One lysine on the target stands out: the starting binder surrounds it with a tyrosine ring, hydrogen bonds and a salt bridge. The target is a CRM domain-containing protein from an Opitutae bacterium, possibly just one domain of it, and the binder is a 91-residue minibinder. However believable they look, the structures and binding effects here are computed, not measured.

Target sequence: MSYTLTGKDRGRLKSLAKTRPVDLKVGKKGITDNLLSEIRRLIENEPLLKLRLSPDKSLRLEQISELEGKLPVSLIAMVGKTASFLKLDP

Starting binder: SKAKLMALAKSLRKLIRKIVIKFYKKQKAKGGVDPKKAKKLKKKLLKKVDKRIKKFKKKNPKVSDKILKNVRGLMTFYIDIDLDAILSNDD

The predicted pose of the binder on its target:
């Protein structure tokens, strides 16, 4: 988590998330261990992650909460059914 | 200390997320999210954030006010993201 993140940084990150292609889609089985392993691999050297989540908004919000709890990431943008996350450095 | 600041930010993020999701579920059960109530929730969340930052400063008086202002700005950012998400119309 970058606690030094400024308003300018937040705006820039939202803009970058807008143009980034979706990295992975969360399927019918939801947040599986296999999906988490794939995400961990993707964020090893990449600071941004964009996921297509459930079309059901209630489930989508729960999926975001689960992802933030199980992975070192934080939500920085939502556009429709996609959510973009920033990798948190330890 | 850097570790304590990261723990503060992480705990504040969890608090915001939990409260917003709970609010969304209650509003959805009533037919949808009322923007006026969401605006009131934002004010309430910021008060909770300010209270915890004030308590953190008392325990860590050497931490600069500039850093804590940035933490507050980051929490405002998270509150806005979460509230925009629940207010959006994406069936």
């Amino acid at each position: 988590m970058s606690y030094t993140l400024t308003g300018k940084d937040r705006g820039r990150l939202k803009s970058l998330a807008k143009t980034r292609p979706v990295d992975l889609k969360v399927g019918k089985k939801g947040i599986t261990d296999n999906l988490l392993s794939e995400i961990r691999r993707l964020i090893e050297n990449e600071p941004l992650l964009k996921l297509r989540l459930s079309p059901d908004k209630s489930l989508r919000l729960e999926q975001i909460s689960e992802l933030e709890g199980k992975l070192p990431v934080s939500l920085i943008a939502m556009v429709g059914k996609t959510a973009s996350f920033l990798k948190l450095d330890p | 200390s850097k570790a304590k600041l990261m723990a503060l930010a992480k705990s504040l993020r969890k608090l915001i997320r939990k409260i917003v999701i709970k609010f969304y579920k209650k509003q959805k059960a009533k037919g949808g999210v009322d923007p006026k109530k969401a605006k009131k929730l934002k004010k309430k969340l910021l008060k909770k954030v300010d209270k915890r930052i004030k308590k953190f400063k008392k325990k860590n008086p050497k931490v600069s006010d500039k850093i804590l202002k940035n933490v507050r700005g980051l929490m405002t950012f998270y509150i806005d993201i979460d509230l925009d998400a629940i207010l959006s119309n994406d069936d």

Binder helix 1 follows the target helix spanning K57 to E68, while binder helix 3 crosses the target strand at L75 to M78. All mutations are made in the working design, the best binder so far. Residues are the binder's unless marked as the target's.

## Design 1

Y24->M/V71->H/I86->L replaces a ring lying against target K57, S58 and L61, a valine grazing target Y3, and an isoleucine whose backbone hydrogen-bonds to target K57. The predicted loss is large. No reliable pose emerges, so contacts cannot identify the cause.

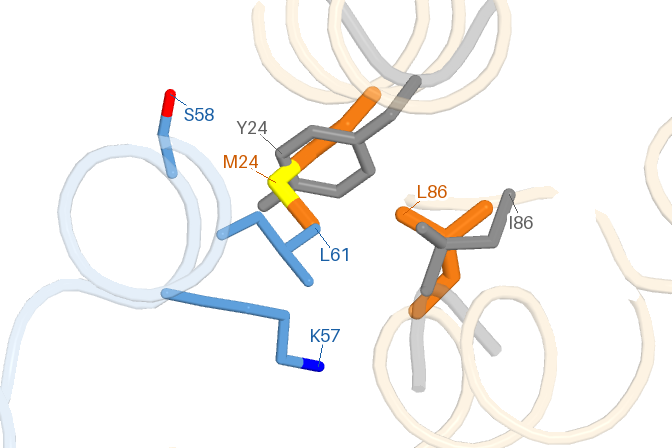
Y24->M and I86->L near target K57, S58 and L61, with old side chains gray, new ones orange and target residues blue. These views use one predicted model apiece and draw its polar contacts as dashes; only those that persist from model to model count as bonds in the text.

## Design 2

In A9->S/K28->R/I86->Y, A9 has no lasting partner, K28 skims target D56 and S58, and I86 has that backbone bond. A large predicted loss follows, with the binder's placement uncertain. Position 86 is a suspect shared with design 1, but neither design isolates it.

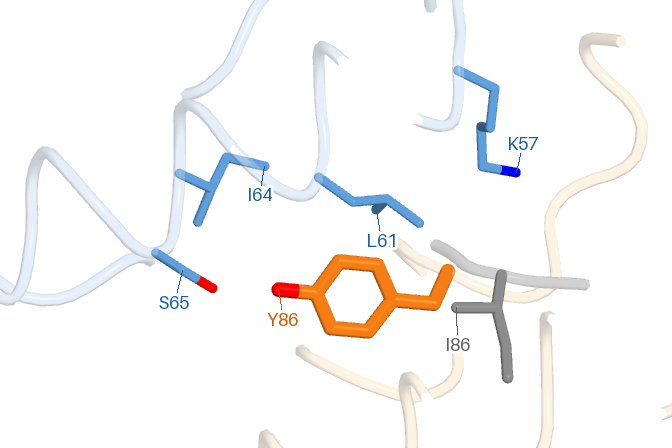
I86->Y beside target K57, L61, I64 and S65.

## Design 3

K2->R/N70->L changes two residues that brush target Y3, with N70 also near target T4 and L5. This gives a predicted loss. R2 only grazes target P90, L70 finds no partner, and binder L5 and M6 leave target Y3, suggesting a looser hold on the target's N-terminal loop.

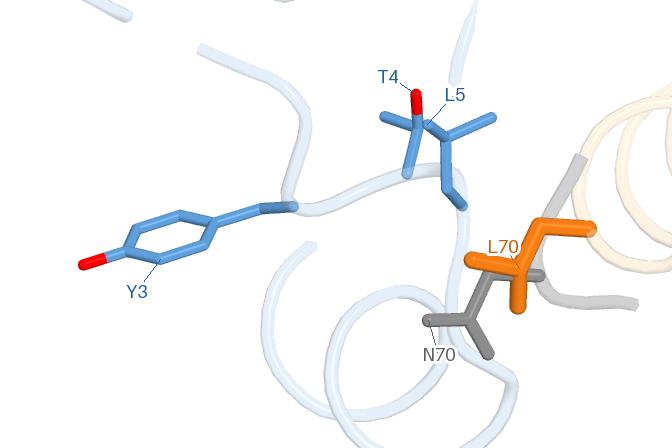
N70->L near target Y3, T4 and L5.

## Design 4

L5->E/A9->W/N70->S alters a leucine resting on target Y3, the unengaged A9 and the lightly touching N70. A predicted gain makes this the working design. W9 lies against target S74 and L88, while E5 and S70 make no steady contact. D80 and I81 also settle against target R10, so the benefit may extend beyond the larger ring.

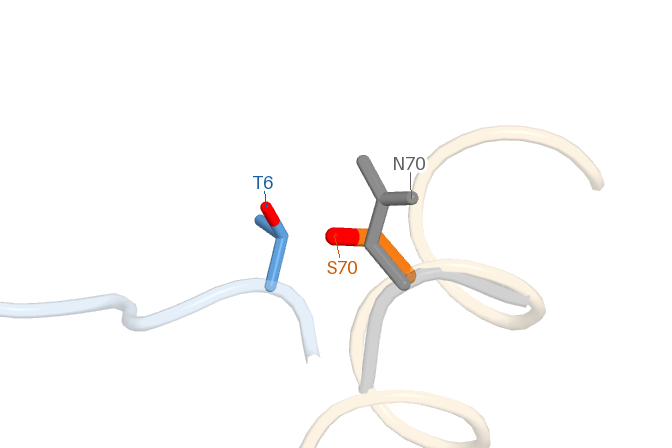
N70->S near target T6, with the old binder overlaid on the new pose.

## Design 5

I21->Y/I81->A replaces one isoleucine touching target L61 and E62 and another touching target R10, L75 and I76. It comes out as a predicted loss. Y21 keeps only target L61, A81 keeps only target I76, and K25 loses its salt bridge to target E62. Poorer packing on both helices is a plausible cause.

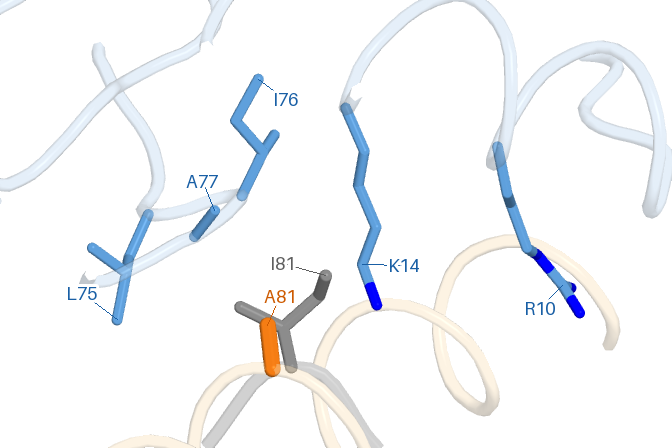
I81->A among target R10, L75 and I76.

## Design 6

Y24->K/F77->A swaps the rings covering target K57, S58 and L61 (Y24) and target L5 and R10 (F77). The result is a large predicted loss. No dependable pose remains, perhaps because both helices give up nonpolar surface at once.

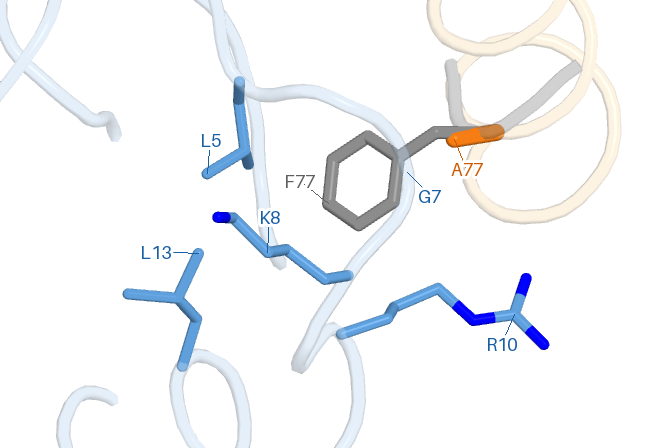
F77->A overlaid on the earlier pose, near target L5 and R10.

## Design 7

D80->W/D84->W changes two aspartates paired with target R10, with D84 also reaching target K14. Here the predicted loss is large, and the binder cannot be placed confidently. Bulky, neutral rings probably suit this basic patch poorly, since they cannot form salt bridges.

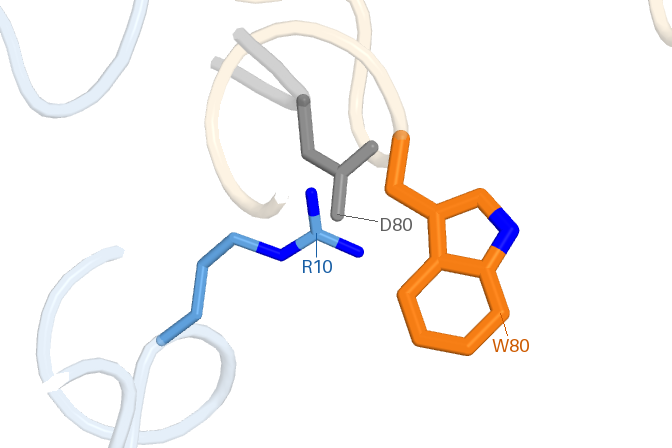
D80->W overlaid on the earlier pose, beside target R10.

## Design 8

K2->R/W9->Q/S70->E changes the ring on target S74 and L88, plus two residues without steady partners. It brings a large predicted loss. The pose shifts: R2 grazes target P90, Q9 skims target Y3 and T4, and E70 rests on target T4. The rearrangement may matter more than any single contact.

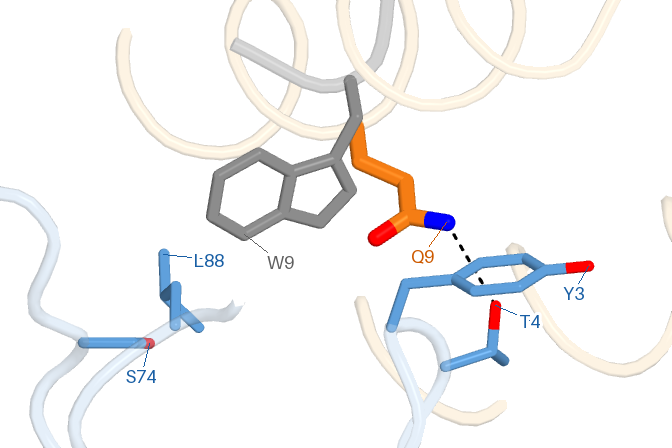
W9->Q with target Y3, T4, S74 and L88.

## Design 9

M6->K/L87->M involves light contacts, M6 with target Y3 and D89, and L87 with target K57. The outcome is a large predicted loss. K6 reaches target P21 and hydrogen-bonds to the backbone of target V22 and D23, while M87 is unengaged. Those bonds apparently cannot offset losses elsewhere, including D84's salt bridge to target R10.

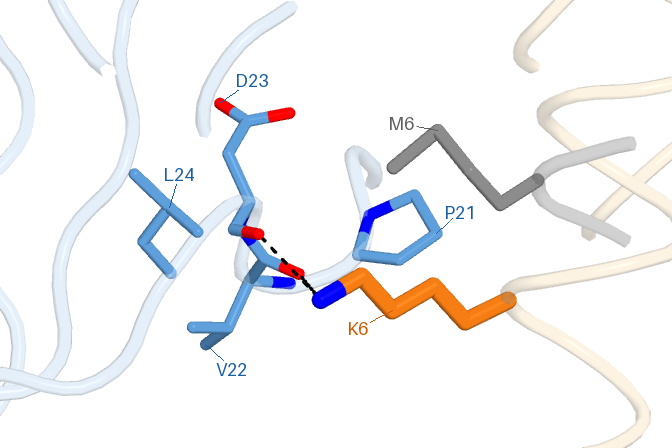
M6->K near target P21, V22 and D23, with the old binder overlaid on the new pose.

## Design 10

E5->V/R17->L/L74->N replaces a free glutamate, an arginine touching target S65 and paired with target E68, and a leucine on target L5. This is a predicted gain, and all three mutations carry forward. V5 meets target Y3, L17 covers target I64 and S65, and both N74 and S70 hydrogen-bond to target Y3's backbone. That loop seems to suit a mix of nonpolar cover and polar partners.

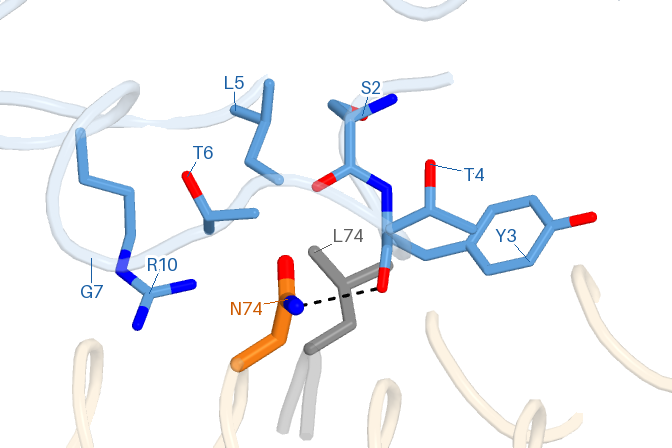
L74->N beside target Y3, L5 and R10.

## Design 11

In K2->V/K25->Y/N74->L, K2 brushes target Y3 and P90, K25 pairs with target E62, and N74 holds target Y3's backbone. A large predicted loss results. V2 disengages, Y25 trades the salt bridge for a hydrogen bond, and L74's side chain cannot hydrogen-bond at all. V5 and S70 also release target Y3, which likely contributes.

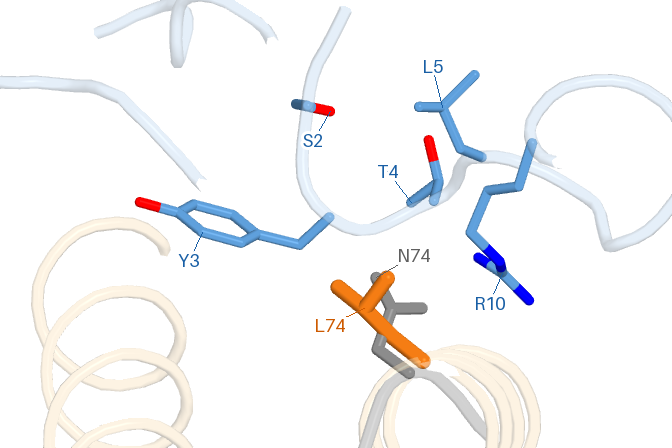
N74->L beside target Y3, L5 and R10.

## Design 12

V5->I/W9->Q/L17->M alters contacts with target Y3 (V5 and W9), S74 and L88 (W9), and I64 and S65 (L17). Predicted binding is about unchanged, so the working design stays. I5 and M17 keep their partners, while Q9 only grazes target Y3. The tryptophan therefore looks dispensable in this setting.

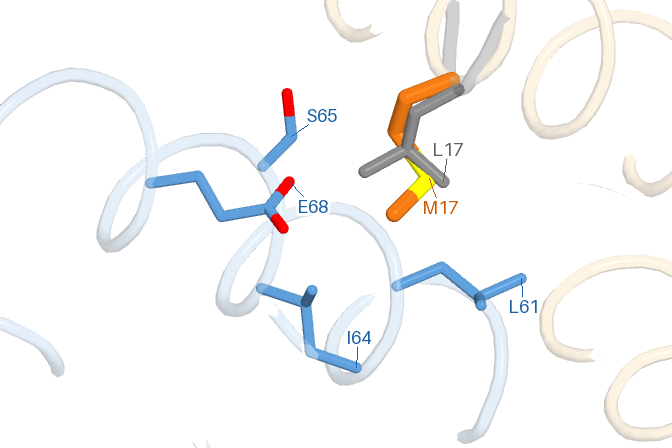
L17->M near target I64, S65 and E68.

## Design 13

I21->V/K28->Y/F77->I changes packing on target L61 and E62, a salt bridge to target D56, and a ring against target R10, K14 and I76. The prediction is roughly level, and nothing carries forward. V21 retains target L61, Y28 is unengaged, and I77 meets target L5, T6 and R10. An aliphatic side chain can apparently serve at 77.

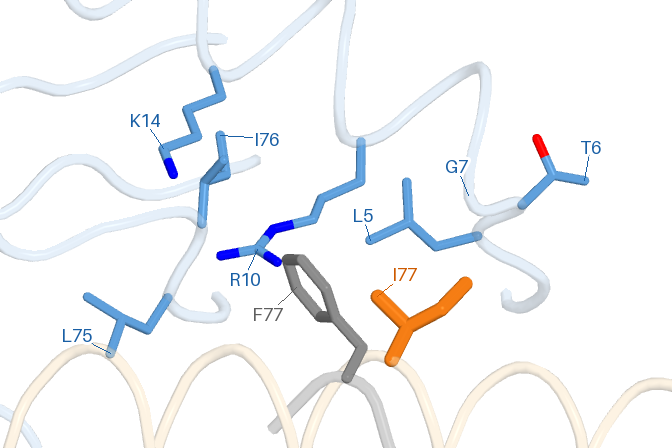
F77->I among target L5, T6, R10, K14 and I76.

## Design 14

K28->Q/I86->G/D91->N replaces the lysine paired with target D56 and two residues skimming target K57. The predicted loss is large. All three new residues make only glancing contacts, and W9 leaves target L88. Since design 13 tolerates losing that salt bridge, glycine fraying the end of helix 3 is a reasonable guess.

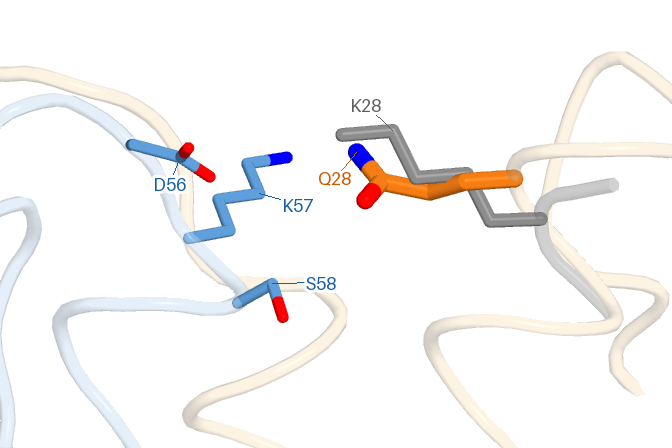
K28->Q near target D56, K57 and S58.

## Design 15

I21->V/D90->E shortens the side chain on target L61 and E62 and lengthens the acid paired with target K57 and R60. It yields a predicted loss. V21 drops target E62, as in design 13, while E90 keeps both salt bridges and reaches target G80. The contacts offer no clear explanation.

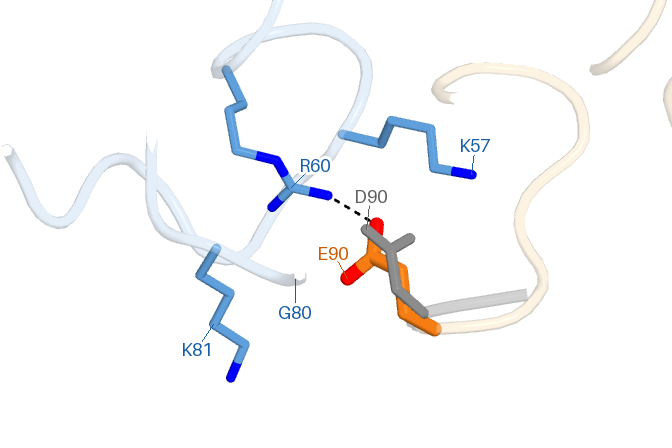
D90->E with target K57, R60 and G80.

## Design 16

L17->K/Y78->S/I81->S changes residues lying on target I64 and S65 (L17), L75 (Y78), and L75 and I76 (I81). Y78 also hydrogen-bonds to that strand. A predicted loss follows. K17 keeps only target S65, S78 bonds to target R10, and S81 hardly reaches the strand. Polar side chains probably cover this hydrophobic surface less well.

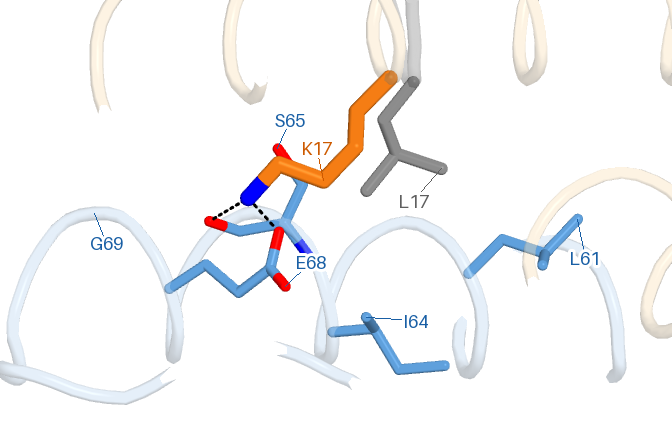
L17->K beside target I64, S65 and E68.

## Design 17

R13->N/A85->I replaces an arginine paired with target E68 and an alanine that touches target M78 and bonds through its backbone to target K57. With a predicted gain, this becomes the working design. N13 gives up the salt bridge but hydrogen-bonds to target S74. I85 keeps alanine's contacts and adds packing against target K57 and L61, plausibly filling spare room. Either mutation could be responsible.

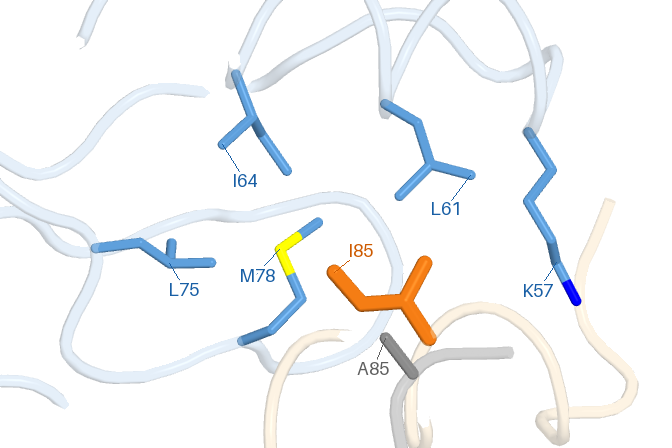
A85->I among target K57, L61 and M78.

## Design 18

N74->E/I85->W changes that isoleucine and the asparagine now bonded to target R10 and the backbone of target Y3 and L5. The result is a large predicted loss. W85 extends to target R60, I64 and G80, while E74 keeps only target R10, through a salt bridge. Lost backbone bonds may outweigh the added packing, or the big ring may disturb the fit.

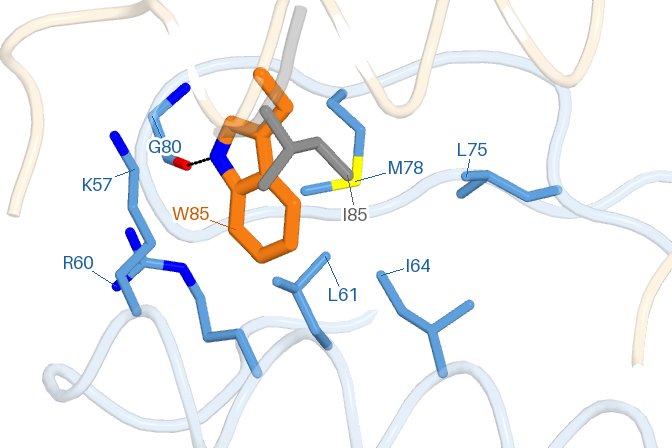
I85->W among target K57, R60, L61, I64, M78 and G80.

## Design 19

In K10->E/K28->P/D91->T, K10 bonds to target L71's backbone and touches target L88, K28 grazes target D56, and D91 skims target P55 and K57. This produces a large predicted loss. E10 and P28 lack steady partners, T91 brushes target K81, and K2 and M6 leave target P90. Both the charge reversal and proline's strain on helix 1 could contribute.

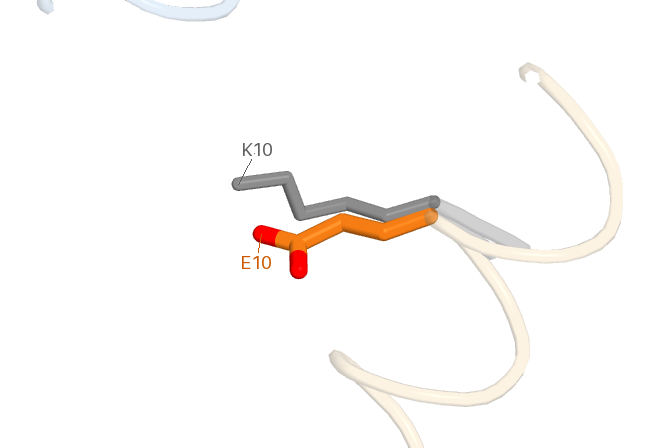
K10->E with the old binder overlaid on the new pose and no target residue close enough to draw.

## What the predictions favor

Design 17 is the best overall, a large predicted gain over the start with a confidently modelled interface. It carries L5->V/A9->W/R13->N/R17->L/N70->S/L74->N/A85->I.

Final binder: SKAKVMALWKSLNKLILKIVIKFYKKQKAKGGVDPKKAKKLKKKLLKKVDKRIKKFKKKNPKVSDKILKSVRGNMTFYIDIDLDIILSNDD

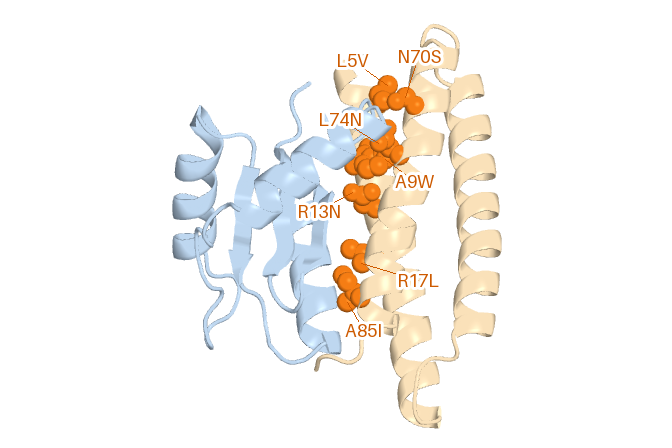
The final complex, with the target pale blue, the binder pale orange and side chains that differ from the start as orange spheres.

Because mutations come in groups, preferences at single positions are inferences. The predictions favor a nonpolar center: L17, I21 and Y24 along the target helix, I81 on target L75 and I76, and a medium-sized I85 against target L61 and M78. At the target's N-terminal loop, they favor compact hydrogen-bonding residues, S70 and N74, with V5 and M6 covering target Y3. W9 and N13 meet target S74, though position 9 shows some latitude, as do nonpolar swaps at 5, 17 and 77.

Around the edge, the predictions favor complementary charges: K25 for target E62, acids at 80 and 84 near target R10, and D90 for target R60. They disfavor designs that shrink position 81, strip the rings at 24 and 77 together, replace the acids at 80 and 84 with tryptophans, give up the backbone bonds of N74 or K10, change I86, or put glycine or proline in the contacting helices.